# Substitutions in a nanobody against a bacterial response regulator

The target is a bacterial response regulator receiver domain-containing protein, possibly just one domain of it: MDRTPLILLAERDPYAADFTEHFLRTEGYEVNRVLSAEDALTSAAENPPDVVVVDLLISGANGQRLCSQLLERTRAAVIAISSLASAEAAYSVGAAAFLQKPIEPLELVTEVQKMLNPDAPYPEGKQP

The starting nanobody, numbered sequentially along its chain, is: QVQLQESGGGLVQAGGSLRLSCAASGSFPPGHGRTWYRQAPGKQREWVATMRPTGKTQYASSVEGRFTLSRDNAKNTVYLQMNSLKPEDTAVYYCNLLYGGKTYWGQGTQVTVSS

This is the structural model for those sequences.
Amino acid sequence: MDRTPLILLAERDPYAADFTEHFLRTEGYEVNRVLSAEDALTSAAENPPDVVVVDLLISGANGQRLCSQLLERTRAAVIAISSLASAEAAYSVGAAAFLQKPIEPLELVTEVQKMLNPDAPYPEGKQP
Amino acid sequence: QVQLQESGGGLVQAGGSLRLSCAASGSFPPGHGRTWYRQAPGKQREWVATMRPTGKTQYASSVEGRFTLSRDNAKNTVYLQMNSLKPEDTAVYYCNLLYGGKTYWGQGTQVTVSS
């Protein structure tokens, strides 16, 4: 078996982070959680992730900058999330997806699955 | 390997319509997201619209209500229907797709809207 995919989750709200981590781990992914943009960059350098999930508000108004830095410094795709309607900001810096909170777990899992297992079918009616 | 080809650009009068296609070739299942960007001469590339893998669509405010995404999974193709075109929509339109951790870009298709 290949190594377990690593997801870097940059989310400062502990309730949202617990919820998101739980779903990702249930799908078989390893998760590193960070609470700040600085820690996200440090974690990505030390343990390169396969996918990053970034709350755009983790660094206040500079969440777009964090996305740009992660895309520049890693091979990971970035899924941007926010309680604000920020799709234009996310896609302008090259995020692969933008999901507005509250996040539908199936929607997040679908995005991650397509990024990591591009040949796998949609999770609808899951048949492993 | 994945290859993208945009098509459907051209010259059209203001108020007119065009339909762009972003066709993906190569062996892989359908349902990957596709994102359209555009770039006018001397300007930064700007986001236009995204079709997410689930089929949900998202649009830039400058095009919402005028542009519509659709897809044909059998052809592995995403379409951008552009209505009520304005001269400020003049640009090269690019699509991209993320596959296997890499972003693939097409070569672009020129859209020119005359007043």

All structures and outcomes here come from a prediction model, and real binding may differ.

## Variant 1

p.Gly31Asn/p.Arg52Leu is predicted to be strongly deleterious. In the parent, here the starting nanobody, Gly31 in CDR1 makes a backbone hydrogen bond to target Tyr122, and Arg52 in CDR2 forms a salt bridge with target Glu107. Leucine cannot supply that charge, but the variant has no reliable pose from which to judge either substitution.

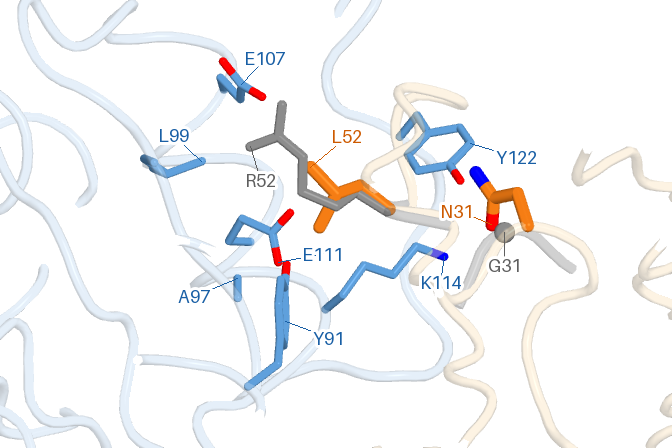
p.Gly31Asn/p.Arg52Leu overlaid on the parent's pose, with old side chains gray, new ones orange, and target residues such as Glu107 and Tyr122 blue. Here and below, any dashes link polar atoms that lie close in one sampled model; the text goes by what most predictions agree on, which may be fewer bonds.

## Variant 2

With p.Pro29Glu/p.Arg52Pro, predicted binding is much weaker, and no convincing complex emerges. Binder Pro29 in CDR1 lay against target Asp119, which might repel a glutamate. Proline at 52 gives up the salt bridge and constrains the backbone.

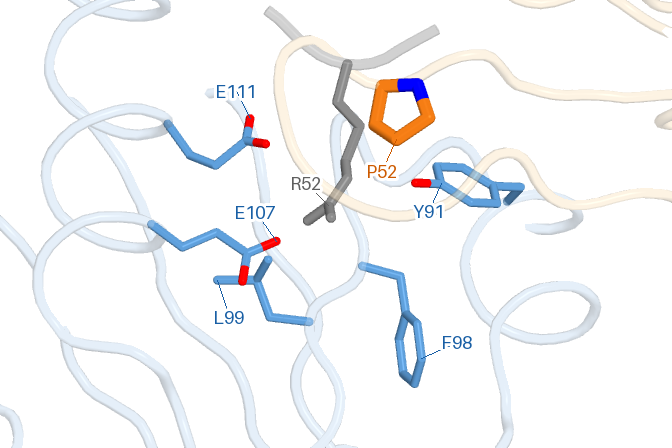
p.Arg52Pro near target Phe98, Leu99 and Glu107.

## Variant 3

p.Pro29Ala/p.Thr54Gly/p.Leu98Phe is far less likely to bind, by the model. In CDR3, Phe98 keeps leucine's contact with target Met115 and adds Ala77. However, Ala29 leaves target Asp119, Gly54 in CDR2 loses threonine's packing on target Thr110, and binder Lys56 loses its salt bridge to target Glu104. These losses may outweigh the gain.

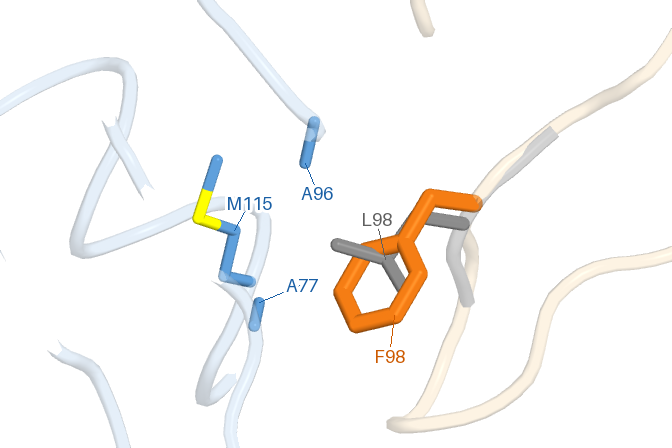
p.Leu98Phe with target Ala77, Ala96 and Met115.

## Variant 4

The model rates p.Gly31Ile/p.His32Asn/p.Arg52Thr as severely deleterious. The parent's His32 in CDR1 rests against target Lys114 and Pro118 and hydrogen bonds to the Pro118 backbone. Changing it along with Gly31 and Arg52 could disturb both loops, though the new pose is too uncertain to tell.

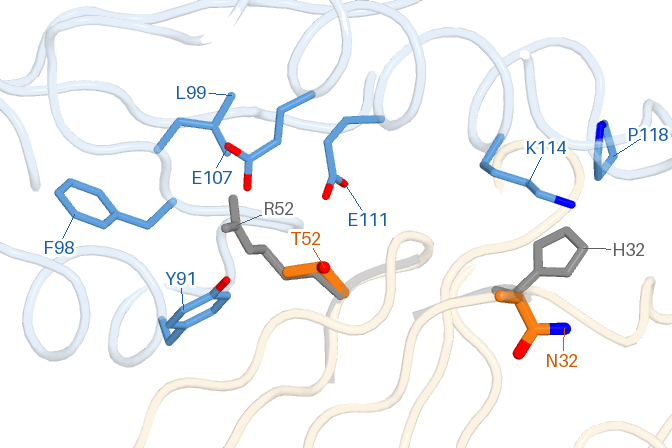
p.His32Asn/p.Arg52Thr on the parent's pose, near target Glu107, Lys114 and Pro118.

## Variant 5

p.Pro29Tyr/p.His32Gln/p.Arg52Leu is predicted to bind far more weakly. It replaces the binder side chains that meet target Asp119, Pro118 and Glu107, and the model cannot place it with confidence.

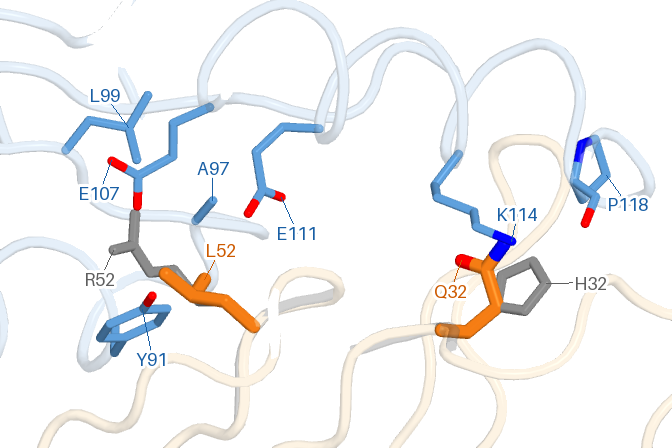
p.His32Gln/p.Arg52Leu on the parent's pose, beside target Glu107 and Pro118.

## Variant 6

For p.Arg52Phe/p.Pro53Met/p.Gly101Lys, the predicted effect is strongly deleterious. Binder Pro53 in CDR2 nestles among target Glu111, Lys114 and Tyr122, where methionine may be too long. Lys101 in CDR3 brings positive charge to a position that grazed target Arg75. With no dependable pose, both explanations are guesses.

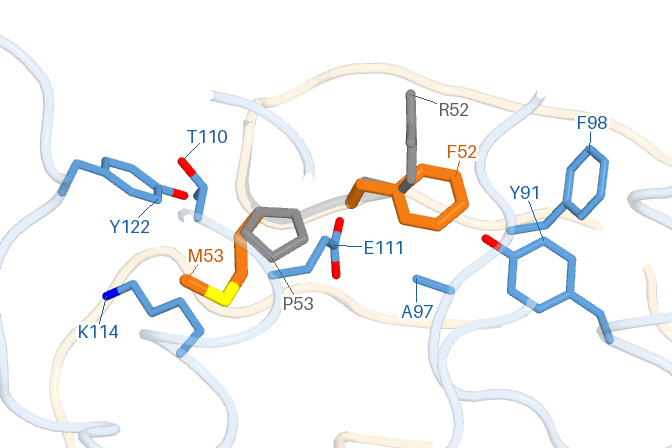
p.Arg52Phe/p.Pro53Met on the parent's pose, near target Glu111, Lys114 and Tyr122.

## Variant 7

p.Pro29Val/p.Arg52Lys/p.Gly101Phe is much less likely to bind, by the model. Yet binder Val29 still meets target Asp119, Lys52 preserves the Glu107 salt bridge, and Phe101 gains packing on target Asp50, Ala77, Met115 and Leu116. Binder Gln58 stops packing on target Tyr91, but the contacts do not readily explain so large a drop.

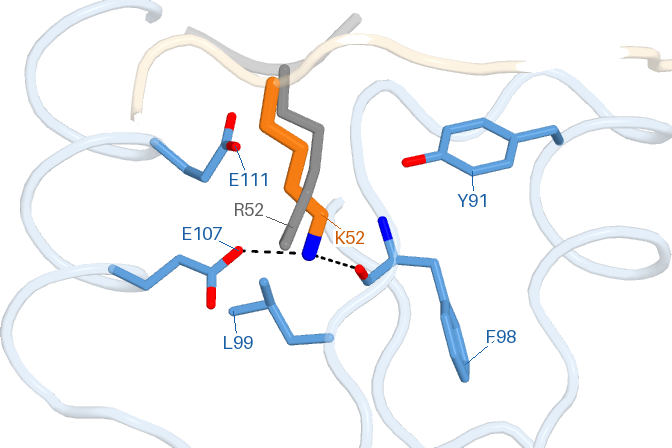
p.Arg52Lys with target Phe98, Leu99 and Glu107.

## Variant 8

p.Gly31Met/p.His32Tyr is predicted to be roughly neutral, so the parent stays. Binder Tyr32 keeps a ring against target Pro118, but the hydrogen bonds from positions 31 and 32 disappear. As the pose shifts, binder Arg52 gains packing on target Ala97 and Glu111, while binder Leu98 leaves Met115. Gains and losses seem to cancel.

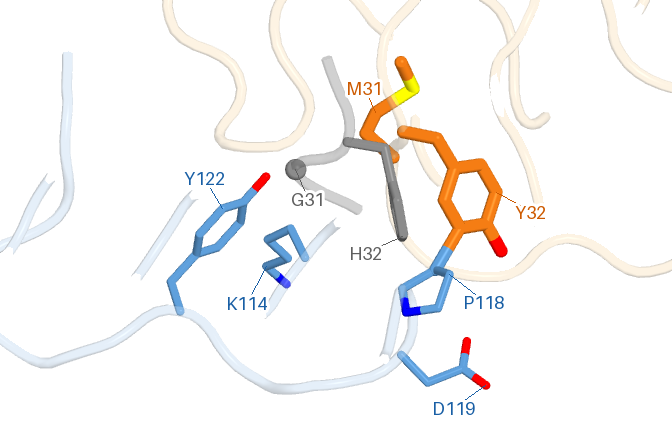
p.Gly31Met/p.His32Tyr beside target Pro118, Asp119 and Tyr122.

## Variant 9

Predicted binding falls sharply with p.Gly31Leu/p.Arg52Ser/p.Gly101Lys. Serine cannot reproduce the binder's salt bridge to target Glu107, and replacing the glycines may restrict their loops. No trustworthy pose is available to separate these effects.

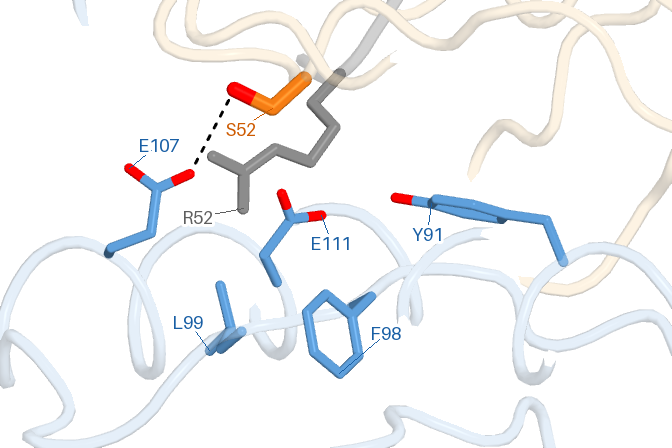
p.Arg52Ser near target Leu99, Glu107 and Glu111.

## Variant 10

p.Gly31Arg/p.Arg52Lys/p.Leu98Phe is also predicted to be highly deleterious, and its placement is unresolved. Keeping a positive charge at binder position 52 and a hydrophobic residue at 98 is apparently not enough in this combination.

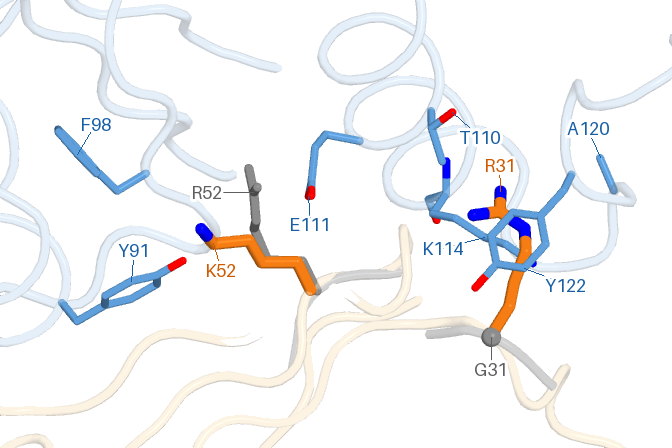
p.Gly31Arg/p.Arg52Lys on the parent's pose, near target Glu111, Lys114 and Tyr122.

## Variant 11

The model expects p.Arg52Ile/p.Pro53Tyr to bind much more weakly. The nanobody docks differently, with Ile52 on target Glu27, Pro105, Leu106 and Val109, and Tyr53 on target Thr26 and Glu27. Tyrosine may simply not fit where proline sat.

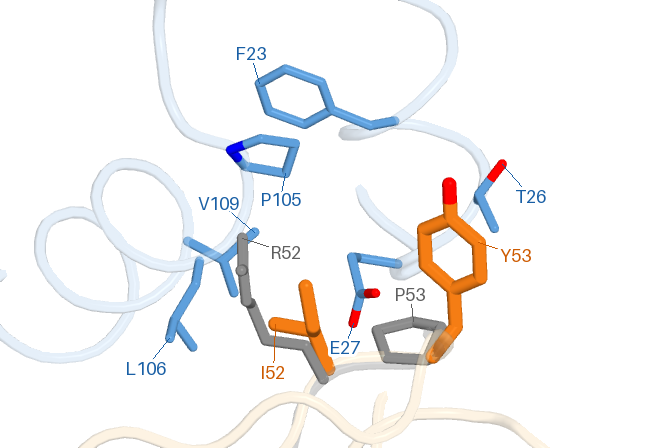
p.Arg52Ile/p.Pro53Tyr near target Thr26, Glu27 and Leu106, with the old binder laid onto the new pose.

## Variant 12

p.Pro29Ser/p.Gly33Ile/p.Leu98Asn is predicted to be beneficial and becomes the parent. Binder Ser29 hydrogen bonds to target Asp119, a natural partner for a hydroxyl. Ile33 in CDR1 makes no lasting target contact, and Asn98 leaves target Met115, only brushing Gly94.

The pose shifts, bringing binder Arg52 against target Ala97 and Glu111 and moving binder Pro53 from Glu111 to Met115. Binder His32 loses its hydrogen bond to Pro118, and Lys56 its bridge to Glu104. No substitution can be credited alone.

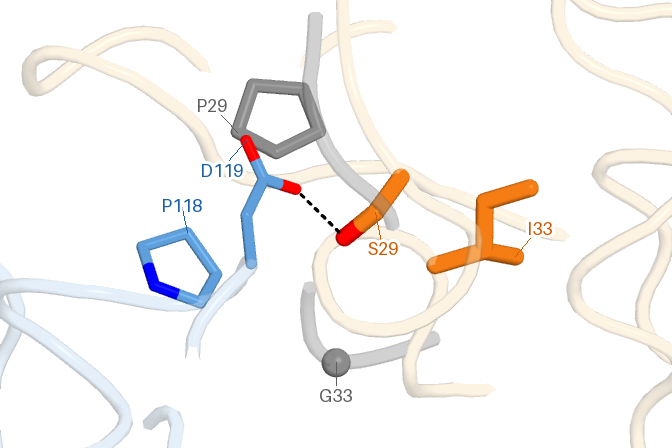
p.Pro29Ser/p.Gly33Ile near target Pro118 and Asp119, with the old binder laid onto the new pose.

## Variant 13

p.Gly31Asn/p.His32Asn/p.Arg52Leu is predicted to bind more weakly than this new parent. Binder Leu52 retains the packing on target Ala97 and Glu111 but gives up salt bridges to Glu107 and Glu111 and a hydrogen bond to the Phe98 backbone. Binder Asn32 still meets target Pro118, while Asn31 only skims Pro118 and Asp119. In the shifted pose, the few gains elsewhere may not repay these losses.

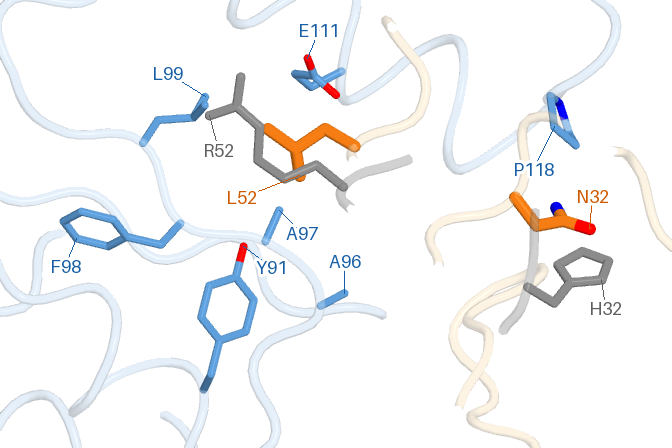
p.His32Asn/p.Arg52Leu with target Ala97, Glu111 and Pro118.

## Variant 14

p.Arg52Leu/p.Pro53Ala is more likely to bind, by the model, and both substitutions carry forward. Leu52 again trades the salt bridges for packing alone. This time the pose shifts so that binder Ala53 sits against target Thr110, Glu111 and Lys114, with a backbone hydrogen bond to Glu111. Binder Tyr99 gains packing on target Pro118, though Thr54 leaves Glu111.

Unlike proline, alanine has a backbone NH to donate, and its small size may let CDR2 settle against the target helix. That could explain why leucine is acceptable here.

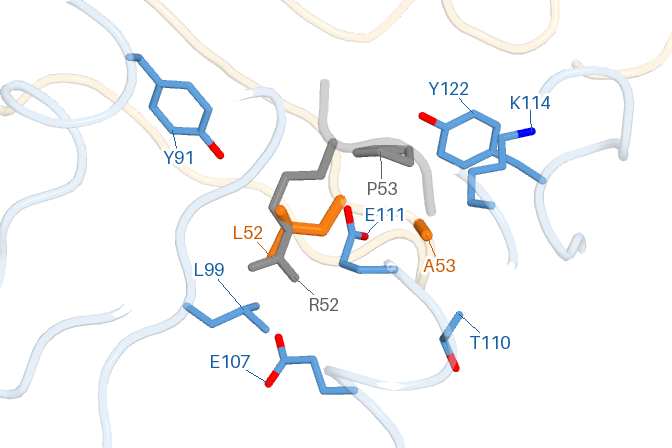
p.Arg52Leu/p.Pro53Ala with target Thr110, Glu111 and Lys114.

## Variant 15

A large loss of binding is predicted for p.Leu52Phe/p.Gly101Ser. Binder Phe52 additionally reaches target Leu99, and Ser101 presses against target Arg75. But the pose moves, costing binder Ala53 its packing on Thr110 and Glu111, and framework Arg71 its contact with target Tyr122. The added bulk may pry CDR2 away.

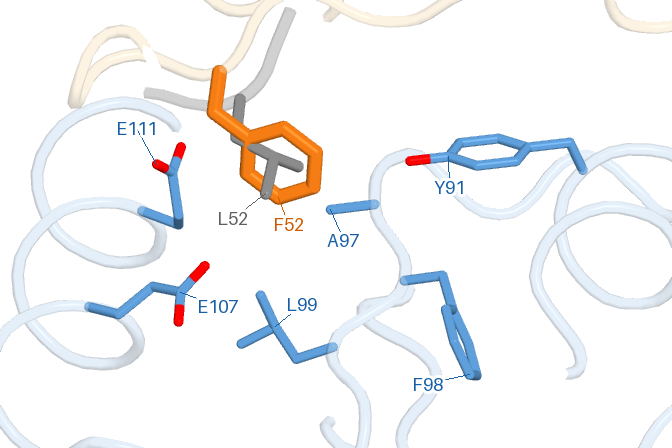
p.Leu52Phe among target Ala97, Leu99 and Glu111.

## Variant 16

p.Thr54Ser/p.Gln58Asn is predicted to be deleterious. Lacking threonine's methyl group, binder Ser54 no longer packs on target Glu107 and Thr110. The shorter Asn58 in CDR2 touches target Ala87 and Tyr91 but loses glutamine's hydrogen bonds to Tyr91 and the Phe98 backbone. Binder Ala53 also loses packing, suggesting that trimming these side chains loosens the loop's fit.

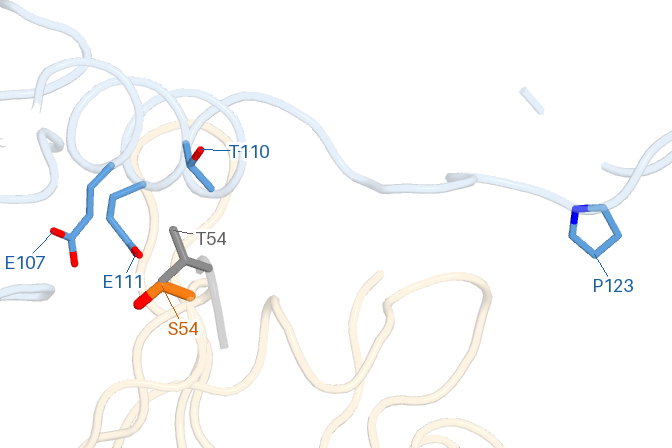
p.Thr54Ser near target Glu107, Thr110 and Glu111.

## Variant 17

The model predicts tighter binding for p.Pro30Ser/p.Gly31Asn, making it the parent. Binder Asn31 keeps glycine's backbone hydrogen bond to target Lys114, adds one to the Asp119 backbone, and packs on Ala120 and Pro121. Ser30 only grazes target Tyr122, while binder Arg34 gains a hydrogen bond to the target Ala96 backbone.

Asn31 made little contact in variant 13, so its usefulness probably depends on its surroundings. Removing the neighboring proline may help it reach.

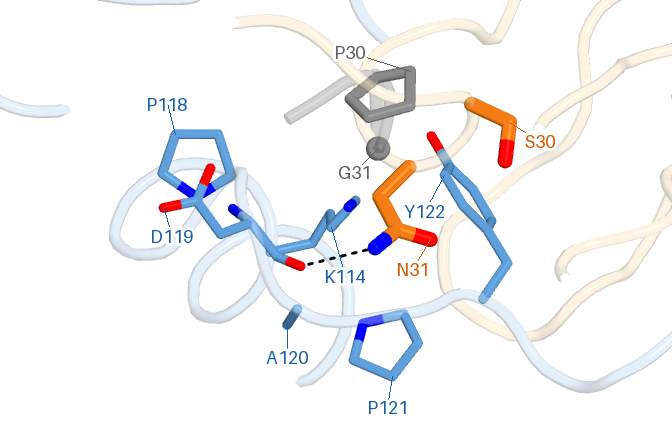
p.Pro30Ser/p.Gly31Asn beside target Lys114, Asp119, Ala120 and Pro121.

## Variant 18

p.His32Ser/p.Ala53Asn is less likely to bind, by the model. Binder Asn53 adds a hydrogen bond to target Glu111 but leaves Thr110. Ser32 loses histidine's packing on target Pro118 and Asp119 and its hydrogen bond to Asp119. The pose shifts and binder Asn31 loses its hydrogen bonds too, so the cost in CDR1 seems to exceed any gain in CDR2.

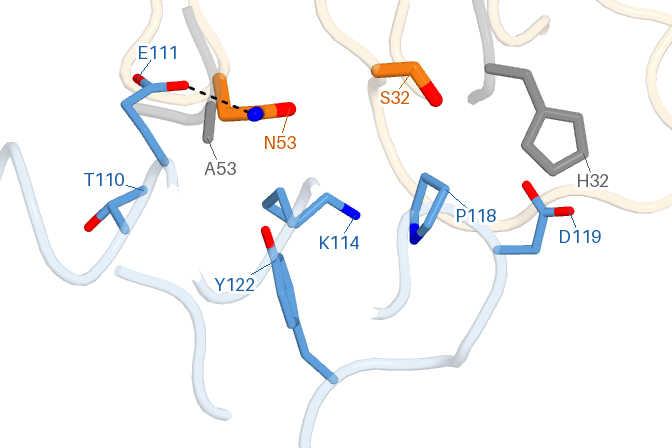
p.His32Ser/p.Ala53Asn near target Glu111, Pro118 and Asp119.

## What this target wants from a binder

The best design is variant 17, which carries p.Pro29Ser/p.Pro30Ser/p.Gly31Asn/p.Gly33Ile/p.Arg52Leu/p.Pro53Ala/p.Leu98Asn. Its interface is modelled with confidence, and it is predicted to bind far more tightly than the start.

Its sequence is: QVQLQESGGGLVQAGGSLRLSCAASGSFSSNHIRTWYRQAPGKQREWVATMLATGKTQYASSVEGRFTLSRDNAKNTVYLQMNSLKPEDTAVYYCNLNYGGKTYWGQGTQVTVSS

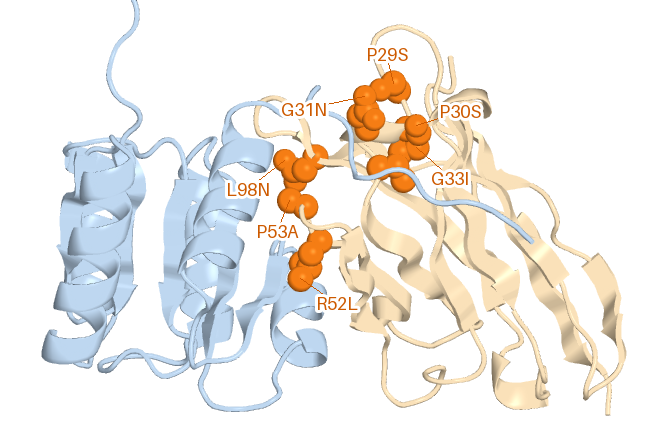
The final complex, with the target pale blue, the binder pale orange, and side chains that differ from the start as orange spheres.

The predictions favor a CDR2 that fits closely against the target helix from Glu107 to Lys114. That means a medium-sized hydrophobic Leu52 paired with a small Ala53, flanked by Thr54 for packing and Lys56 for a salt bridge to target Glu107. Binder Gln58 has the length to hydrogen bond with target Tyr91 and Phe98.

In CDR1, they favor polar residues along the target's Pro118 to Tyr122 loop: Asn31 for hydrogen bonds to the backbone, and the His32 ring against Pro118 and Asp119. Binder Arg34 pairs with target Glu111. The framework aromatics Tyr37 and Trp47, never varied here, engage target Tyr91, while in CDR3 Tyr99 meets target Pro118 and Gly100 bonds to target Arg75.

The predictions argue against bulky residues at binder positions 52 and 53, shortening 32, 54 or 58, and replacing Gly101, although each was tested only alongside other substitutions. They also discourage removing Arg52 on the assumption that its neighbors can stay as they are: its replacement improves the prediction only when leucine arrives together with Ala53.